# Editing a minibinder against a 2'-5' RNA ligase family protein

The binder covers a surface made of an exposed, arginine-rich strand edge, a neighboring hydrophobic patch and a flanking acidic loop. This surface belongs to a 2'-5' RNA ligase family protein from Burkholderiales.

Target sequence: MKQLYTLAFPVLSRDDTQWIEAFRREHDPHCGLVDAHFTMVFGCSEVAEETYLAHLQALSRSSRAVRFTCRYAMLGADDEVERAYVFLVPDEGYSGLSRLHDELYKGPLAEHLRLDIPFVPHITIGASGDRMAAKRLCDDLNGRELSIAGTVSALTVAALEERRLRHLKTFELVPG

Starting binder, 66 residues: SIRMERLGENRALVIVRDKDGREIIFEMYYDSENNELIMTVVDDGGLEVDYEYVAEKILERLLGLR

Here is the predicted structure of the unmutated complex.
């Protein structure tokens, strides 16, 4: 069954990009398989691809790019498997990213918003089956002054189908 | 349980182990020319499972289930 996702691959400084890549190479098994990103729309199989893409295009024409600064490492947990995550979470731009998420879940996507867990914009930079190791990573990161500034300037639609995840189309947002 | 072993910059094995210690092995490969991530069953461990469902759950976690 085809599932559609909307991802945001943020624009970061060269130094912050290199730092995130190095951290993910050591602590995130998904490094090299998908770049660091925010997930803005989670898997949706109920909306036809053409309708989904038209929605994204219309929204991108009226939505401004969002500046953000991540200042916190949040510990996350997987609901179904024994796995913990290290998430970068914005302070500045939290509301902007959250409002963009809310706008995405209007029109054809409105019925598919999940309310069982509140939306928290985040970039995954680590995953571990050892929850205490993940907690120690978060505590160490939060013991320093995290300041990772970036911009969400585009949205990418990806399709998950038949053991394939394919990037379909990227929509640029209105410049800031 | 799920664990991953990197094979290269854009390749990894994903090992799914059931409670009896039997393993299903997938290979994940990112094809930069076509901008797609592909999972292939490498070893089904003699298990009768819905490989499409298992692969879907692995890929969902890559995209950030939460």
């Amino acid at each position: 069954m085809k599932q559609l996702y909307t991802l945001a691959f943020p624009v970061l400084s060269r130094d912050d990009t290199q730092w995130i890549e190095a951290f993910r190479r050591e602590h995130d098994p998904h490094c090299g398989l998908v770049d660091a990103h925010f997930t803005m729309v989670f898997g949706c199989s109920e909306v036809a691809e053409e309708t989904y893409l038209a929605h994204l295009q219309a929204l991108s024409r009226s939505s401004r790019a969002v500046r953000f600064t991540c200042r916190y490492a949040m510990l996350g947990a997987d609901d179904e498997v024994e796995r913990a995550y290290v998430f970068l979470v914005p302070d500045e731009g939290y509301s902007g990213l959250s409002r963009l998420h809310d706008e995405l879940y209007k029109g054809p996507l409105a019925e598919h918003l999940r309310l069982d867990i509140p939306f928290v914009p985040h970039i995954t930079i680590g995953a571990s089956g050892d929850r205490m190791a993940a907690k120690r990573l978060c505590d160490d990161l939060n013991g320093r002054e995290l300041s990772i500034a970036g911009t969400v300037s585009a949205l990418t639609v990806a399709a998950l189908e038949e053991r394939r995840l394919r990037h379909l189309k990227t929509f640029e947002l209105v410049p800031g | 349980s799920i664990r991953m072993e990197r094979l290269g910059e854009n390749r990894a094995l994903v090992i799914v182990r059931d409670k009896d210690g039997r393993e299903i092995i997938f290979e994940m490969y990112y094809d930069s020319e076509n901008n797609e991530l592909i999972m292939t069953v490498v070893d089904d461990g003699g298990l009768e499972v819905d490989y499409e469902y298992v692969a879907e759950k692995i890929l969902e976690r890559l995209l950030g289930l939460r």

All structures and effects here are computed rather than measured, with each outcome resting on how a structure prediction model rates the interface.

Initially, the binder's fourth strand pairs with target Arg163, Leu165 and His167, while its helix lays leucines against target residues including Leu7, Leu33 and Leu160. Each mutant is made from, and compared with, the baseline, meaning the best design so far.

## Arg11 to Leu and Leu63 to Tyr

This mutant is predicted to bind worse and is set aside. Binder position 11 only grazes target Leu33 with either side chain. On the binder's helix, Leu63 rests against target Tyr5, Leu7 and Leu165. Tyrosine gives up the Tyr5 contact, though it reaches target Val34 and hydrogen bonds to His167. The patch may prefer a compact aliphatic group, but the two edits are not tested apart.

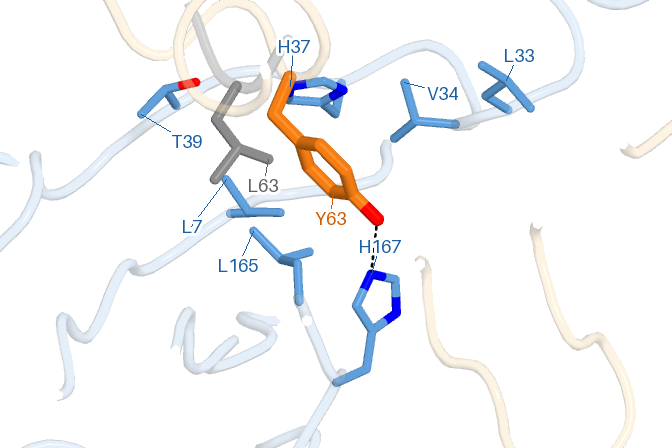
Leu63 to Tyr, with the old side chain gray, the new one orange and target residues including Leu7, Val34, Leu165 and His167 blue. Throughout, dashed lines are the polar contacts of just the one model drawn; the description keeps to bonds found in a majority of the models.

## Glu36 to Asp and Leu37 to Phe

Predicted binding is greatly reduced, so the baseline stays. In the binder's pairing strand, Glu36 forms a salt bridge with target Arg164, while Leu37 touches target Leu33 and pairs with the backbone of Leu165. The mutant cannot be placed reliably on the target, so its contacts offer no explanation.

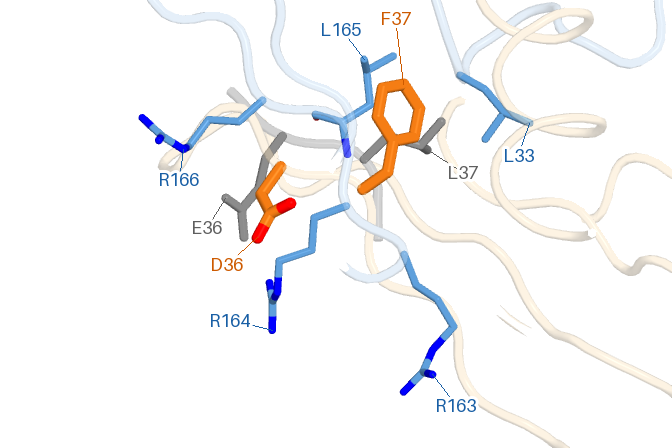
Glu36 to Asp and Leu37 to Phe, overlaid on the baseline pose beside target Leu33 and Arg163 through Arg166.

## Arg6 to Asn and Leu62 to Trp

The pair is computed to be strongly unfavorable and is dropped. In the binder's first strand, asparagine preserves Arg6's hydrogen bond to the backbone of target Cys31. On the helix, Leu62 fits against target His30, Leu33 and Val34, whereas tryptophan merely brushes His30 and Arg83. Its large ring probably fails to fit the space that leucine fills.

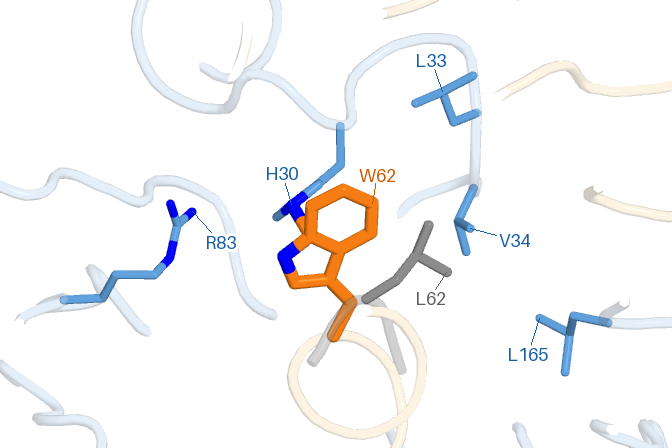
Leu62 to Trp near target His30, Leu33, Val34 and Arg83.

## Arg61 to Thr and Leu63 to Thr

These helix edits reduce predicted binding, and neither is kept. Binder Arg61 forms salt bridges with target Asp78 and Glu80, while its neutral replacement leans on target His30. Binder Thr63 contacts target Thr39 but lacks leucine's reach across the hydrophobic patch. Either loss could matter.

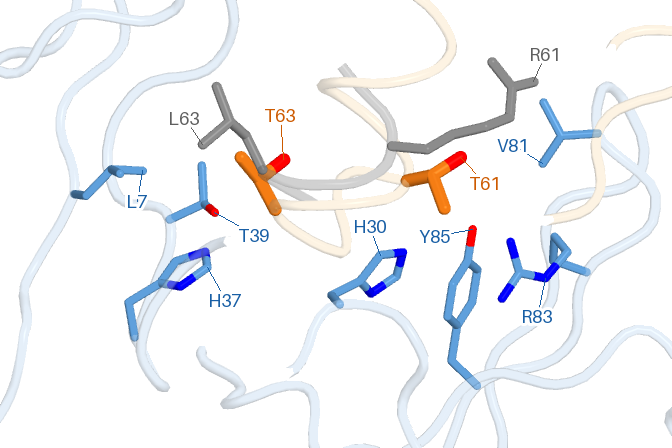
Arg61 to Thr and Leu63 to Thr with target Leu7, His30, His37 and Thr39.

## Asn35 to Ile and Glu36 to Asn

This mutant is predicted to bind far worse and is discarded. The binder's strand loses both Asn35's backbone pairing with target His167 and Glu36's salt bridge with target Arg164. The binder also shifts, and its first strand gives up contacts with target Pro29 and Cys31. This end of the pairing strand may therefore help position the whole binder.

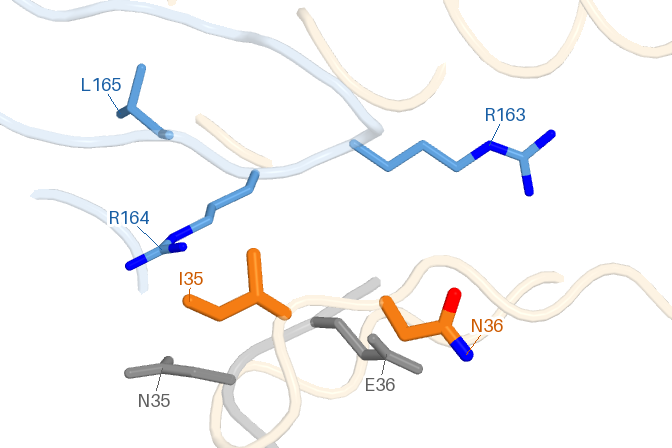
Asn35 to Ile and Glu36 to Asn beside target Arg163, Arg164 and Leu165, with the old binder overlaid on the new pose.

## Met4 to Gln and Arg66 to His

Predicted binding is essentially unchanged, and the baseline stands. In the binder's first strand, Gln4 keeps methionine's contact with target Pro29 and hydrogen bonds to His30 and Arg83. At the binder's tail, Arg66 pairs with target Asp116 but lies near the like charge of Arg114. Histidine instead settles against target Tyr85 and Phe87. Gains and losses may cancel.

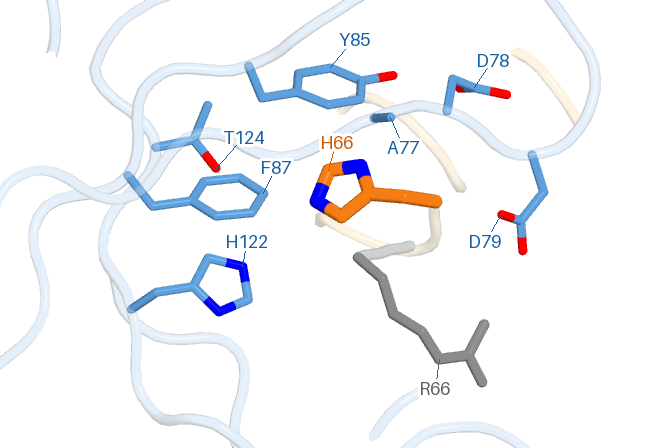
Arg66 to His among target Asp79, Tyr85 and Phe87.

## Tyr51 to Pro and Glu52 to Asp

This mutant is predicted to bind better and becomes the baseline, carrying both helix edits forward. Binder Tyr51 has no steady target contact, and proline only skims target Arg163. The shorter Asp52 keeps glutamate's salt bridge to that arginine. Elsewhere, binder Met39 gains packing against target Arg163, and binder Leu59 against target Tyr5. The helix may be seated better, though neither edit can be credited alone.

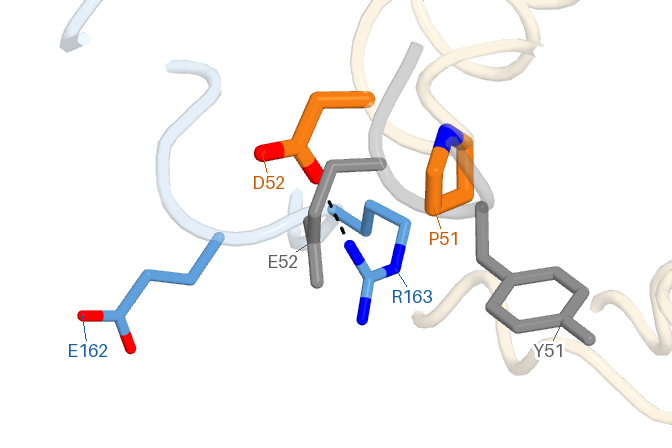
Tyr51 to Pro and Glu52 to Asp beside target Glu162 and Arg163.

## Glu56 to Phe and Leu65 to Ser

The combination is computed to be unfavorable and is not kept. Binder Glu56, on the helix, hydrogen bonds to target Gln3; phenylalanine trades that bond for packing against Met1, Gln3, Leu160 and Glu162. In the binder's tail, serine abandons Leu65's contacts with target Phe42 and Ile117 for Tyr85, Phe87 and His122. The new contacts apparently do not repay the lost hydrogen bond and leucine packing.

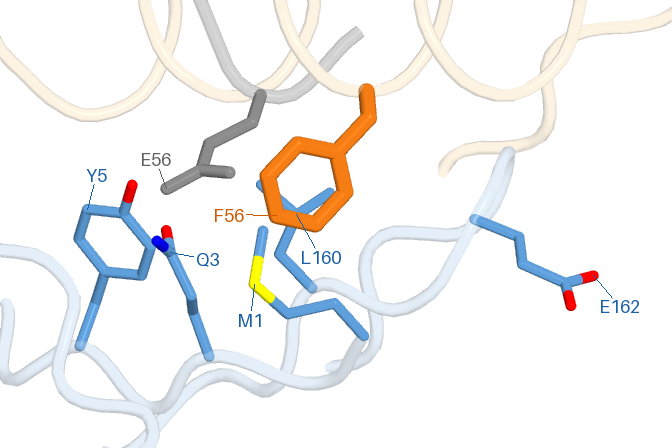
Glu56 to Phe with target Met1, Gln3, Leu160 and Glu162.

## Glu36 to Ala and Ile38 to Lys

Predicted binding is sharply reduced, leaving the baseline in place. Both binder strand positions face target Arg164. Alanine removes the salt bridge, and lysine puts a positive charge where neutral isoleucine sat. Exchanging attraction for repulsion is a plausible cause.

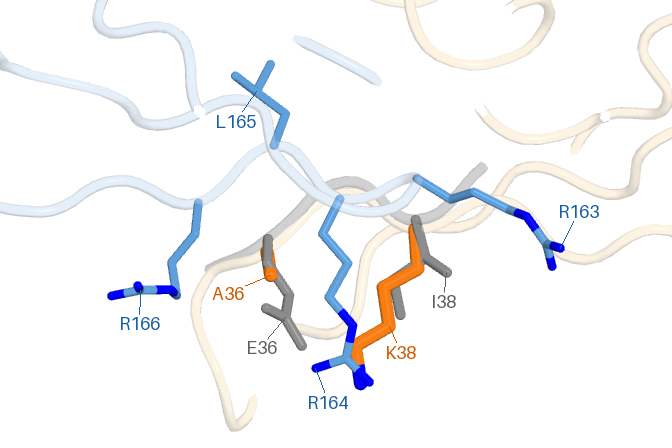
Glu36 to Ala and Ile38 to Lys opposite target Arg163 through Arg166.

## Leu37 to Glu and Leu63 to Gln

This mutant is predicted to bind much worse and is dropped. The two binder leucines, on strand and helix, cover target Leu33, Tyr5, Leu7 and Leu165. No dependable bound arrangement emerges for the mutant, so the cost of burying polar groups there is only a likely explanation.

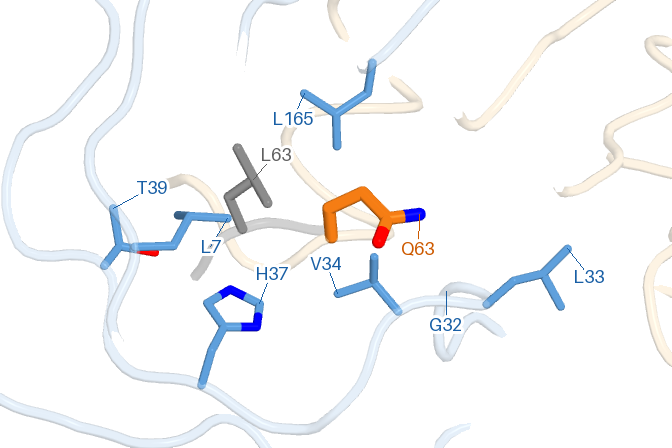
Leu63 to Gln near target Leu7, Val34, His37 and Leu165.

## Glu9 to Asp and Met39 to Phe

The edits are computed to be roughly neutral and are not adopted. Either acid at binder loop position 9 hardly reaches target Cys31 and Gly32. Binder Phe39 retains the backbone pairing with target Arg163 and adds packing on Leu160. At the strand's other end, binder Asn35 loses its pairing with target His167, perhaps offsetting the gain.

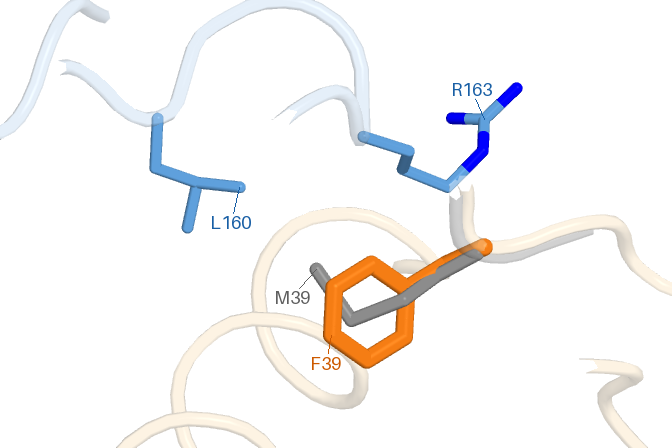
Met39 to Phe beside target Leu160 and Arg163.

## Glu36 to Tyr and Arg66 to Lys

The computed effect is strongly unfavorable, so the baseline holds. Binder Tyr36 lies against target Arg164 and Arg166 but offers a neutral hydrogen bond in place of the salt bridge. Binder Arg66 bridges to target Asp79 and Glu80 in this baseline, and lysine keeps only the Asp79 bridge. The result is consistent with a preference for glutamate at position 36, although the tail edit may contribute.

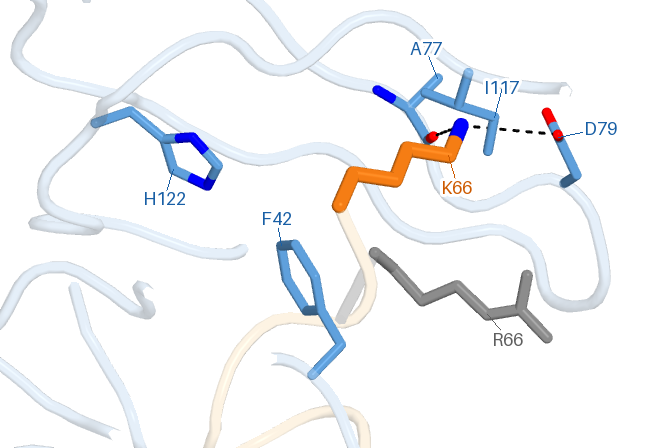
Arg66 to Lys near target Asp79 and Ile117, with the old binder overlaid on the new pose.

## Lys57 to Arg and Leu59 to Trp

Predicted binding stays about the same, and neither helix edit is retained. Binder Arg57 forms a salt bridge with target Glu80, which lysine scarcely reaches. Binder Trp59 keeps leucine's contacts with target Leu160 and Leu165 and exchanges Tyr5 for Arg163. Binder Asn35 again parts from target His167, possibly cancelling any benefit.

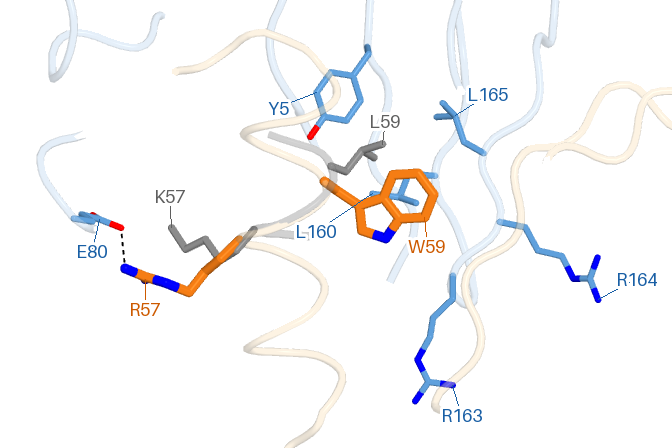
Lys57 to Arg and Leu59 to Trp with target Glu80, Leu160, Arg163 and Leu165.

## Ile38 to Thr and Leu59 to Ile

Predicted binding is improved, and both edits enter the baseline. On the binder's strand, Thr38 touches target Arg164 more lightly than isoleucine does. On its helix, Ile59 meets the same target residues as leucine: Tyr5, Leu160 and Leu165. Binder Leu37 gains packing against target Leu165, suggesting a snugger fit, but the contacts do not fully explain the result.

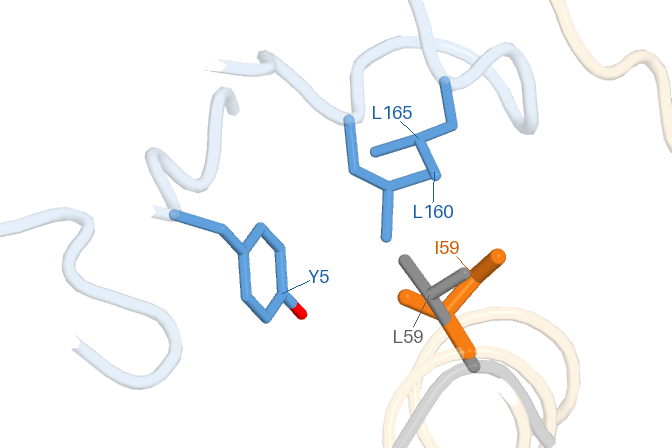
Leu59 to Ile against target Tyr5, Leu160 and Leu165.

## Lys57 to Tyr and Gly64 to Thr

This mutant is predicted to bind worse and is set aside. Binder Tyr57 gains a hydrogen bond to target Glu80. Just past the helix, binder Gly64 bonds through its backbone to target His122. Threonine loses that bond and rests on target Phe42, while binder Leu65 leaves target Phe42 and Ile117. Glycine may permit a turn that a branched residue resists.

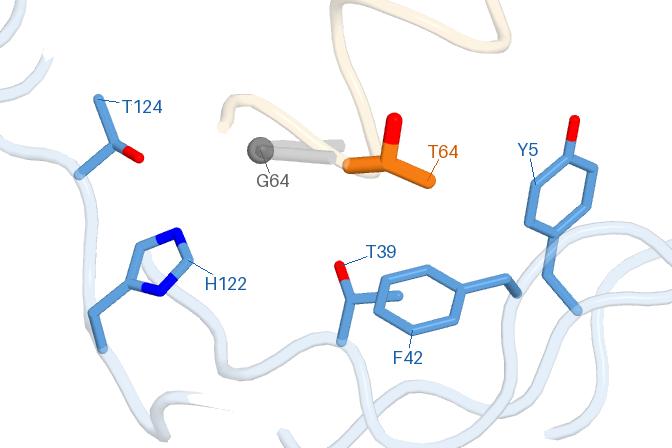
Gly64 to Thr near target Thr39, Phe42 and His122.

## The resulting design

The best design carries Ile38 to Thr, Tyr51 to Pro, Glu52 to Asp and Leu59 to Ile. It is predicted to bind far better than the start, with a confidently modelled interface.

Final sequence: SIRMERLGENRALVIVRDKDGREIIFEMYYDSENNELTMTVVDDGGLEVDPDYVAEKIIERLLGLR

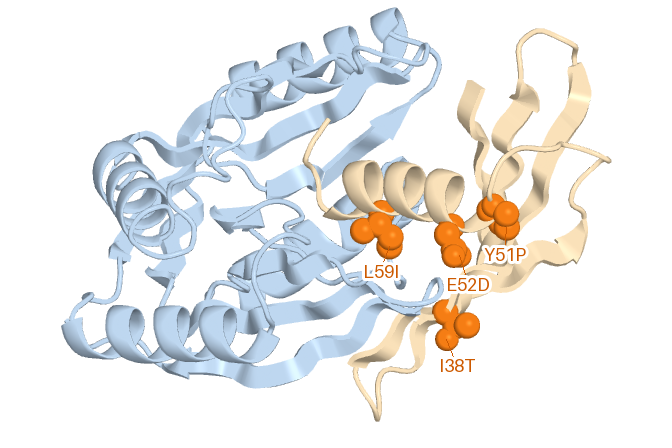
The final complex, with the target pale blue, the binder pale orange and side chains that differ from the start as orange spheres.

## What this target wants from a binder

Because edits come in pairs, preferences at single positions are inferences. Along the target's basic strand edge, the predictions favor backbone pairing through binder positions 35, 37 and 39, with binder Glu36 facing target Arg164 and binder Asp52 facing target Arg163. The favored design also has proline at 51 and a small, neutral threonine at 38.

Over the hydrophobic patch, they favor aliphatic binder side chains: Leu37, Ile59, Leu62 and Leu63. Aromatic rings at 39 and 59 appear tolerated, without clear gain. Binder Arg61 and Arg66 complement the target's acidic loop, while Gly64 and Leu65 seem to seat the tail.

The predictions argue against replacing binder Glu36 or Gly64, placing a positive charge at 38, putting a bulky ring at 62, or introducing polar or aromatic side chains at 37 and 63.